The bacterial ribosomal silencing factor RsfS poses a problem of mixed chemistry: at this site, aromatic and aliphatic side chains from helices, strands and loops lie among acidic and basic ones. A binder has to cover the greasy surface while leaving those charges either paired or solvated.

Target sequence: MTISSKTREITQVAAHAIIEKIGTDLIAIDLSDQLVLSEVFLIATGQNSAQVDSIADEVERKLQAIGEKPARREKGAEWILLDYSDLVVHIQSVELRKYYMLDRLWNDCPTIELDAVKEAALNGR

Starting antibody Fv: VH: QITLKESGPTLVKPTQTLTLTCTFSGFSLDTDGMAVSWIRQPPGKALEWLASILSSDYKYYNPSLKSRLTVTKDTSKNQVVLTMTNMDPVDTATYYCARVENAQIDYWGQGTLVTVSS VL: DIQMTQSPSSLSTSVGDRVTITCRASQDVFGWLAWYQQKPGKAPKLLIYDARKLQSGVASRFSGSGSGTDFTFTISSLQPEDVATYFCQQNFFTPVTFGQGTKLEIK

Predicted complex (target, then binder):
């Protein structure tokens, strides 16, 4: 199976929002060949709860600007999940990234190259 | 050998505060990805998660009970303490502490039955 | 909160039979699903985690499968010592939630 063009587009928009708010450790996992409901799982880290909130707000703002609203938004003290159905964005504090280790379930899945990460690396970031 | 054991009162009166201690061995709560959780099971009913405390001292609480719960740890004593205020007969349950590794509960204590009655 | 619904609520069958218990989450839990065995008067014991991974020291007759919202727990050949209540549990979302349990008995 392959990721739809829409899902690829919204994934890249979300990743740009995360990078603009200085999110780190971005990984986009291609779930299209897995037995799950979503096509992409995008994980990012904020340094603290305030940055996690700031990153999530920017993702929502940028996606709303292209007509995308989340099906649901879930919040813990230092994590936020934004569910856009085919794309799920999970933003965690540093400590919660270590606690969940979300990668462990899908460590054999392909990852998606993120334009914002590549651009940040080329600019010395 | 990983073990956990719950201790505290087995009988409390309505409105009283319950304090339970979990003493564990065979792992350290200083290790990244480790946590201890409290879960209860009313007689004949489903398990209900109450609270978790992570190695970092980050705390999660069941939203329906958050105003009544406090969880703390003393890593040097290998202990986690749960405090639950304003106990009611509906809170009668077996209370368990359990180890969590990378968000997965894997080892449970024996549990302690706490009865709330006049 | 994520509701976990098990079926059946109880089951009575014979030694050697194949047992199947299902669990449905009210939302996708991304494969973060566990199965526990609880014998009368005892604490739960983890059997299956991450939907399909067998916990160390657990007999191979136990297995798990499923994805998204629909999960299945199987005992390939029921043994007398398997009399227990079985629970599913999701651990992706807070609060962590458990199924209501399936009581398994031998005829």
């Amino acid at each position: 199976m392959t990721i739809s063009s829409k899902t690829r587009e919204i994934t890249q928009v979300a990743a740009h929002a995360i990078i603009e708010k200085i999110g780190t450790d971005l990984i986009a996992i291609d779930l299209s060949d897995q037995l799950v409901l979503s096509e992409v799982f995008l994980i990012a880290t904020g340094q603290n709860s305030a940055q996690v909130d700031s990153i999530a707000d920017e993702v929502e703002r940028k996606l709303q600007a292209i007509g995308e609203k989340p099906a649901r938004r879930e919040k813990g003290a230092e994590w936020i999940l934004l569910d856009y159905s085919d794309l799920v964005v999970h933003i965690q504090s540093v400590e919660l990234r270590k606690y969940y280790m979300l990668d462990r379930l899908w460590n054999d899945c392909p990852t998606i190259e993120l334009d914002a990460v590549k651009e940040a690396a080329l600019n010395g970031r | 050998q990983i073990t956990l054991k719950e201790s505290g009162p087995t009988l409390v009166k309505p409105t009283q505060t319950l304090t339970l201690t979990c003493t564990f061995s065979g792992f350290s709560l200083d290790t990244d990805g480790m946590a201890v959780s409290w879960i209860r099971q009313p007689p004949g009913k489903a398990l209900e998660w109450l609270a978790s405390i992570l190695s970092s001292d980050y705390k999660y609480y069941n939203p329906s009970l958050k105003s009544r719960l406090t969880v703390t740890k003393d890593t040097s004593k290998n202990q986690v303490v749960l405090t639950m205020t304003n106990m009611d007969p509906v809170d009668t349950a077996t209370y368990y502490c359990a180890r969590v590794e990378n968000a997965q509960i894997d080892y449970w204590g024996q549990g302690t039955l706490v009865t709330v009655s006049s | 909160d994520i509701q976990m619904t098990q079926s059946p609520s109880s089951l009575s069958t014979s030694v050697g039979d194949r047992v199947t218990i299902t669990c449905r989450a009210s939302q996708d839990v991304f494969g973060w699903l566990a199965w526990y065995q609880q014998k009368p008067g005892k604490a739960p014991k983890l059997l299956i985690y991450d939907a399909r991974k067998l916990q160390s020291g657990v007999a191979s007759r136990f297995s798990g499968s499923g994805s998204g919202t629909d999960f299945t727990f199987t005992i390939s050949s029921l043994q007398p010592e398997d009399v227990a209540t079985y629970f599913c549990q999701q651990n992706f979302f807070t609060p962590v939630t458990f199924g209501q349990g399936t009581k398994l008995e031998i005829k």

Every complex described here is a computed model, and every outcome is a prediction rather than a measurement. Binder residues are marked heavy or light and numbered sequentially along each chain; unmarked residues belong to RsfS. Each mutant is made from, and ranked against, the best design so far, called the parent.

## Heavy L54Y, light W32F

The predicted grip of the heavy L54Y, light W32F mutant is far looser than the parent's. In the parent, heavy L54 in CDR-H2 rests on Y99, and light W32 in CDR-L1 lies against Y100, L102 and R104. The mutant cannot be placed reliably on the target, so its contacts are unknown and neither substitution can be blamed alone.

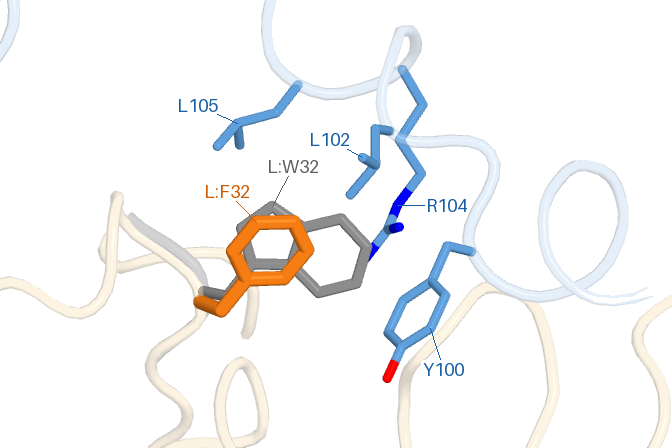
Light W32F, overlaid on the parent's pose, with the old side chain gray, the new one orange and target Y100, L102, R104 and L105 blue. In every panel, a dashed line is a polar contact in that particular model; the text follows the consensus of the predictions, so the two can differ.

## Heavy N102H, light Q27Y and F30W

The mutant with heavy N102H and light Q27Y and F30W looks like an improvement in the models. Heavy H102 in CDR-H3 keeps the asparagine's contacts with M101 and R104 and adds hydrogen bonds to the backbone of K98 and Y99. In CDR-L1, light Y27 still leans on R72 but moves its hydrogen bond from R72 to D83. Light W30 retains V88 and W106, reaches F41 and L81, and hydrogen bonds to S38. Both added polar pairing and wider burial may help, though their shares cannot be separated. This becomes the parent.

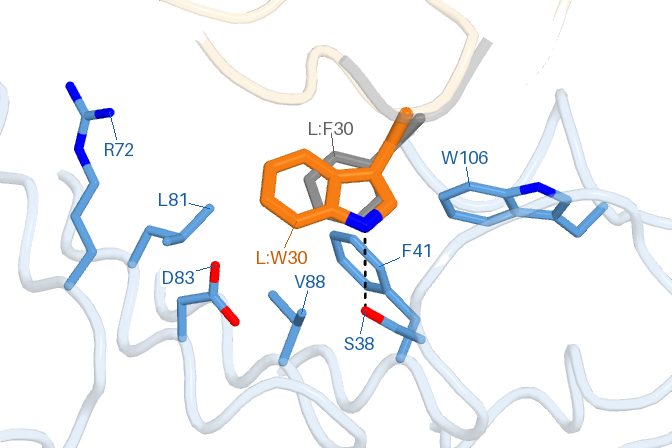
Light F30W with target S38, F41, R72, L81, D83, V88 and W106.

## Heavy Y60W

Heavy Y60W versus the parent: predicted to be equivalent. The tyrosine in CDR-H2 touches L96, and tryptophan extends to Y99 as well, but heavy S56 stops packing against E95. Gain and loss may cancel, and the tyrosine stays.

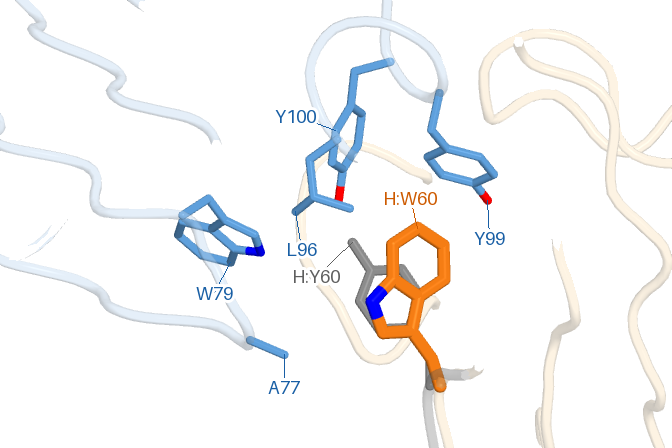
Heavy Y60W with target A77, W79, L96, Y99 and Y100.

## Heavy G33I, light F92A

With heavy G33I and light F92A, the modeled grip is far looser than before. Heavy G33 in CDR-H1 only grazes K98 and Y99, whereas light F92 in CDR-L3 nestles among F41, L81, H90 and L102. No trustworthy pose emerges for the mutant. Alanine would leave that largely hydrophobic patch uncovered, but crowding by the isoleucine could also contribute.

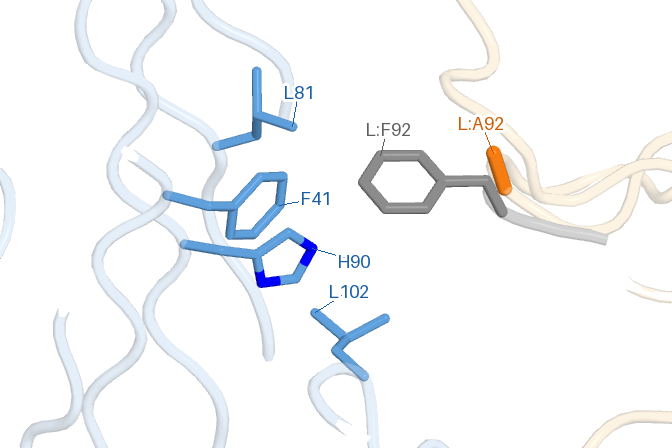
Light F92A, overlaid on the parent's pose, with target F41, L81, H90 and L102.

## Heavy L54F

Honestly, the heavy L54F mutant looks like a step backward in predicted binding. Leucine meets only Y99, while phenylalanine also reaches E95 and L96. Elsewhere, light T94 gains a hydrogen bond to W79 and heavy S56 loses its packing on E95. The ring touches more but may fit less comfortably against this helix, so leucine is kept.

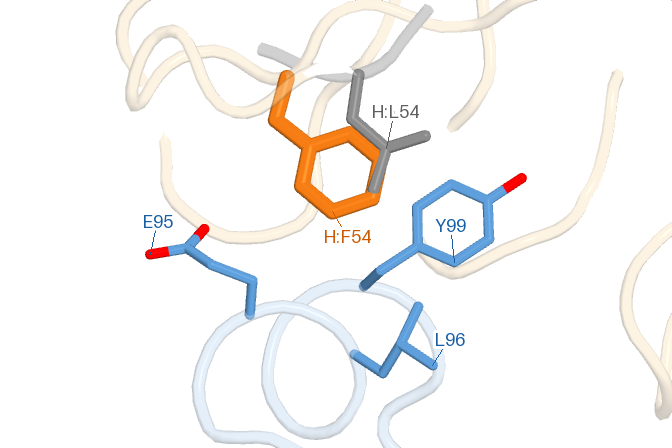
Heavy L54F with target E95, L96 and Y99.

## Light W32M

Light W32M versus the parent: stronger predicted binding. In this parent the tryptophan spreads over Y100, M101, L102, R104 and L105; methionine keeps only Y100, L102 and L105. The contacts alone do not explain the gain, although a flexible nonpolar chain may settle among these residues more easily than a rigid indole. Light M32 is carried forward.

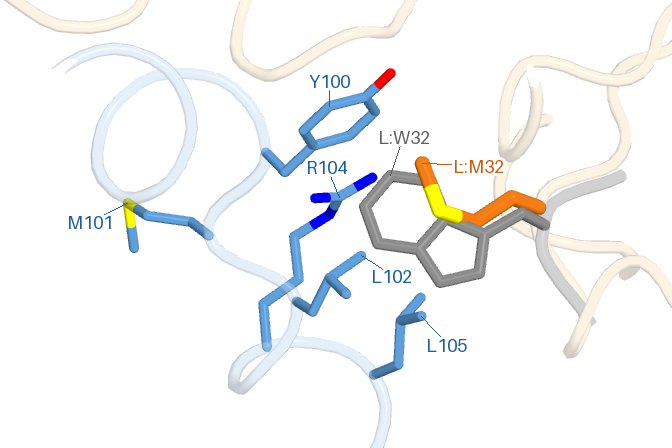
Light W32M with target Y100, M101, L102, R104 and L105.

## Heavy Y58S, light Y27Q and F92S

The mutant combining heavy Y58S with light Y27Q and F92S is expected to hold the target more loosely. Heavy S58 in CDR-H2 trades the tyrosine's packing on E78 and L96 for a hydrogen bond to E95. Light Q27 loses the bond to D83 and only skims R72 and E74, while light S92 gives up the patch around F41 and hardly reaches Y100. Lost aromatic packing is a likely cost, but it cannot be assigned to one position.

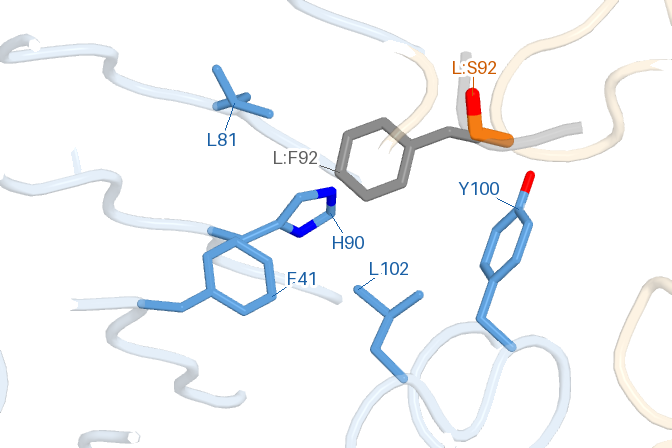
Light F92S with target F41, L81, H90, Y100 and L102.

## Light Y27Q and F92I

The light Y27Q, F92I mutant looks like a setback in the predictions. Light Q27 hydrogen bonds to E74 in place of the tyrosine's contacts with R72 and D83. Light I92 keeps L102 and engages Y100 through packing and a backbone hydrogen bond, but lets go of F41, L81 and H90. Hydrophobicity without the ring's reach may be insufficient here, though the glutamine clouds that reading.

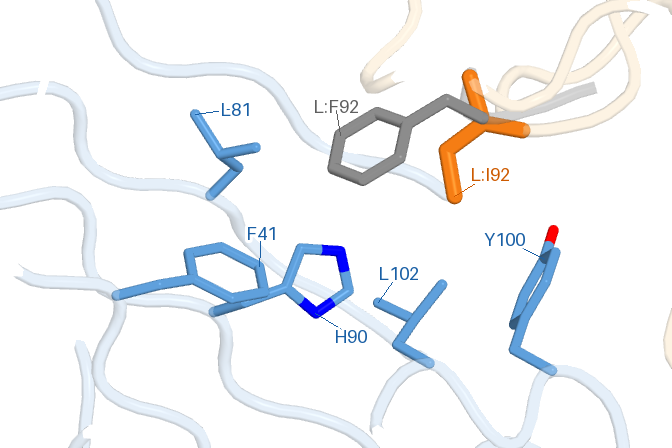
Light F92I with target F41, L81, H90, Y100 and L102.

## Light W30F and G31L

Light W30F with G31L versus the parent: computed to bind more strongly. Light F30 keeps F41, V88 and W106 and gives up L81. Next door in CDR-L1, light G31 has no lasting contact, whereas leucine lies against L105 and W106. Covering that nonpolar surface plausibly supplies the gain, but neither substitution is tested alone. Both pass into the new parent.

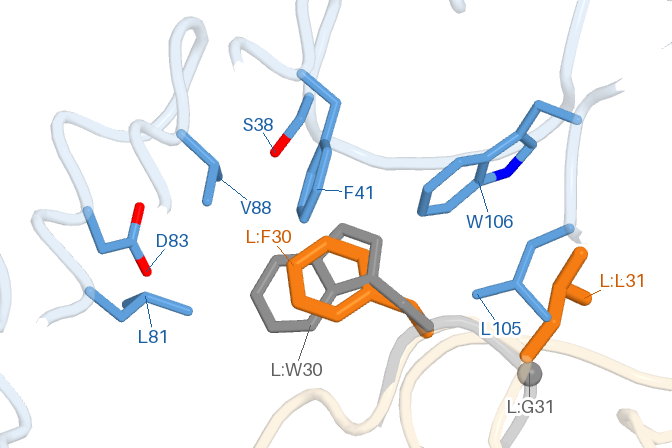
Light W30F and G31L with target F41, L81, V88, L105 and W106.

## Heavy A103W, light Y27R

The predicted grip of the heavy A103W, light Y27R mutant is much looser than before. Heavy A103 in CDR-H3 tucks against Y99 and Y100; tryptophan keeps the backbone hydrogen bond with Y99 but packs only on Y100. Heavy A35 also loses Y99, and CDR-H2 exchanges packing for hydrogen bonds, suggesting that the bulk disturbs its surroundings. Light R27 forms a salt bridge with E74 but drops the bond to D83 and brings positive charge close to R72. Either substitution could be costly.

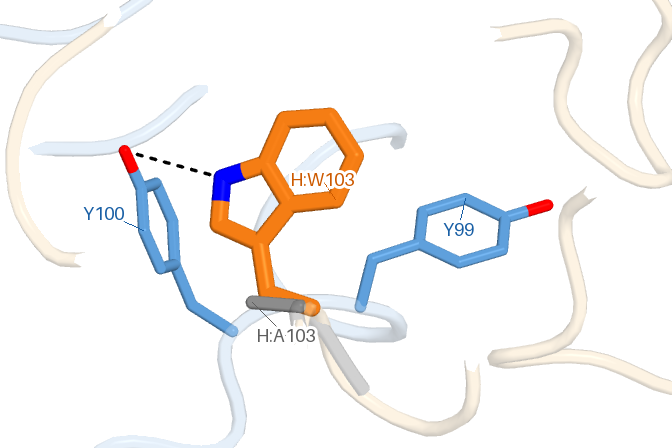
Heavy A103W with target Y99 and Y100.

## Heavy D32Q and G33E, light Y27W

As modeled, the mutant with heavy D32Q and G33E and light Y27W looks like a step backward. Heavy Q32 abandons the aspartate's salt bridge with K98, and heavy E33 touches that lysine without restoring the bridge. Heavy H102 also loses its bond to the Y99 backbone. Light W27 reproduces the tyrosine's contacts with R72 and D83, so suspicion falls mainly on the CDR-H1 pair.

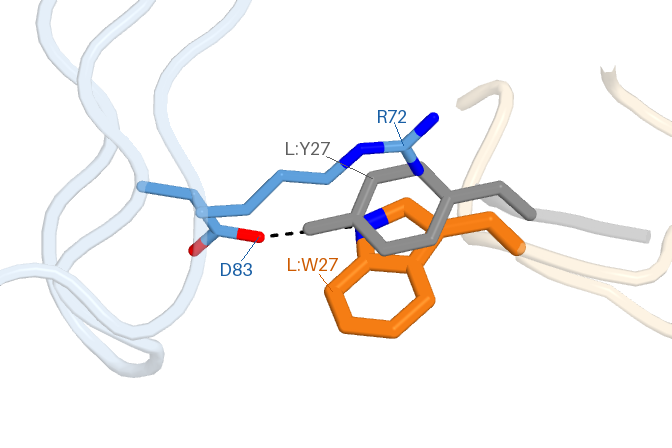
Light Y27W with target R72 and D83.

## Heavy L54W

Heavy L54W versus the parent: far weaker predicted binding. Tryptophan adds L96 to the leucine's contact with Y99, but the pose shifts and heavy Y58 comes away from L96. Taken with the phenylalanine and tyrosine mutants, this suggests that the position has too little room for an aromatic ring.

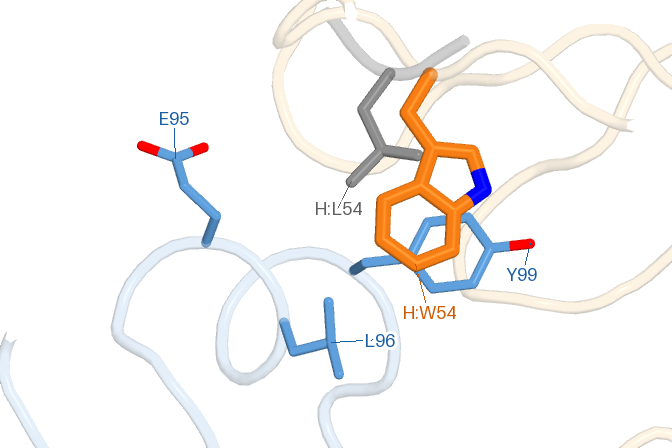
Heavy L54W with target E95, L96 and Y99.

## Light M32N and T94Y

With light M32N and T94Y, the computed hold on the target is far looser. Where methionine packs against Y100, L102 and L105, light N32 merely brushes the leucines. Light T94 in CDR-L3 scarcely meets W79 and Y100, and tyrosine finds no stable partner. The salt bridge from heavy D32 to K98 also disappears. A short polar amide probably suits the leucine surface poorly, although the tyrosine may share the blame.

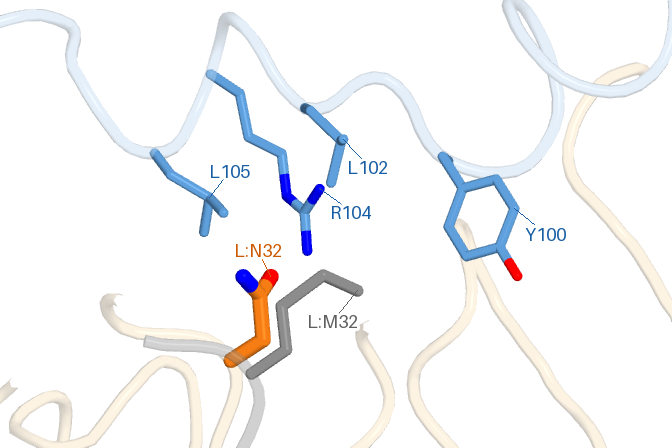
Light M32N with target Y100, L102, R104 and L105.

## Heavy Y60D, light Y27T and F92V

Honestly, heavy Y60D with light Y27T and F92V looks like a loss in predicted affinity. Heavy Y60 rests on Y99 in this parent, while aspartate makes no consistent contact. Light T27 hydrogen bonds to R72 but not D83, and light D28 ends up near the like charge of D83. Light V92 leaves the phenylalanine's patch and only grazes Y100. Again several rings go together, so their individual costs are unknown.

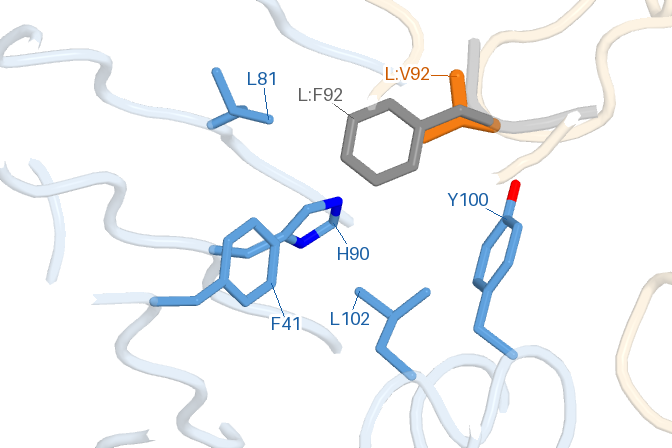
Light F92V with target F41, L81, H90, Y100 and L102.

## Heavy A103G

Heavy A103G versus the parent: predicted to be weaker. Glycine loses the alanine's packing on Y99 and Y100 along with the backbone hydrogen bond to Y99. Farther off, the salt bridge to K98 breaks and heavy Y60 replaces heavy Y58 against L96. The methyl group probably fills a small space and steadies the loop, and alanine stays.

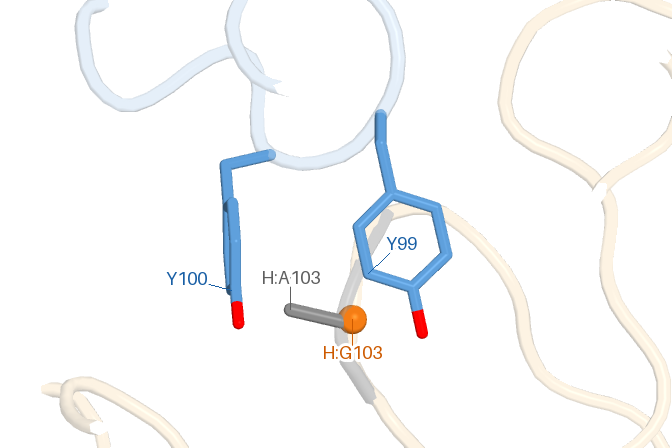
Heavy A103G with target Y99 and Y100.

## The resulting design

The best design is the parent established by light W30F and G31L, and it is predicted to bind far better than the start. It carries heavy N102H and light Q27Y, G31L and W32M, with light position 30 back at its starting phenylalanine.

Final sequence: VH: QITLKESGPTLVKPTQTLTLTCTFSGFSLDTDGMAVSWIRQPPGKALEWLASILSSDYKYYNPSLKSRLTVTKDTSKNQVVLTMTNMDPVDTATYYCARVEHAQIDYWGQGTLVTVSS VL: DIQMTQSPSSLSTSVGDRVTITCRASYDVFLMLAWYQQKPGKAPKLLIYDARKLQSGVASRFSGSGSGTDFTFTISSLQPEDVATYFCQQNFFTPVTFGQGTKLEIK

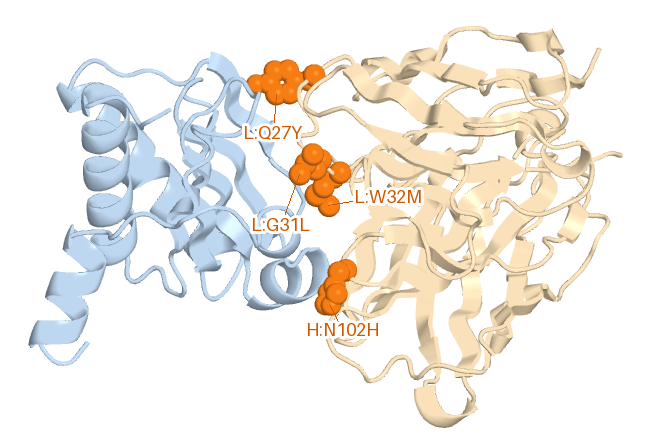
The final complex, with the target pale blue, the binder pale orange and side chains that differ from the start as orange spheres.

On the light chain, the predictions favor well-fitted nonpolar cover: aromatic light F30 and F92 over the strand surface around F41, and aliphatic light L31 and flexible M32 along Y100, L102, L105 and W106. Of these, only the methionine is supported by a single substitution, though every mutant lacking light F92 fares worse. On the heavy chain, they favor modest side chains against Y99, namely heavy L54 and A103.

Around this core, the preferred designs pair heavy D32 with K98, light D50 with R104, light Y27 with R72 and D83, and heavy H102 with the helix backbone. The models argue most directly against aromatic rings at heavy 54 and glycine at heavy 103. Combined substitutions also caution against bulk at heavy 103, a neutral residue at heavy 32, a positive charge at light 27, a short polar side chain at light 32 and a smaller residue at light 92. At this site, predicted binding appears to depend more on how well a side chain fits than on how much it touches.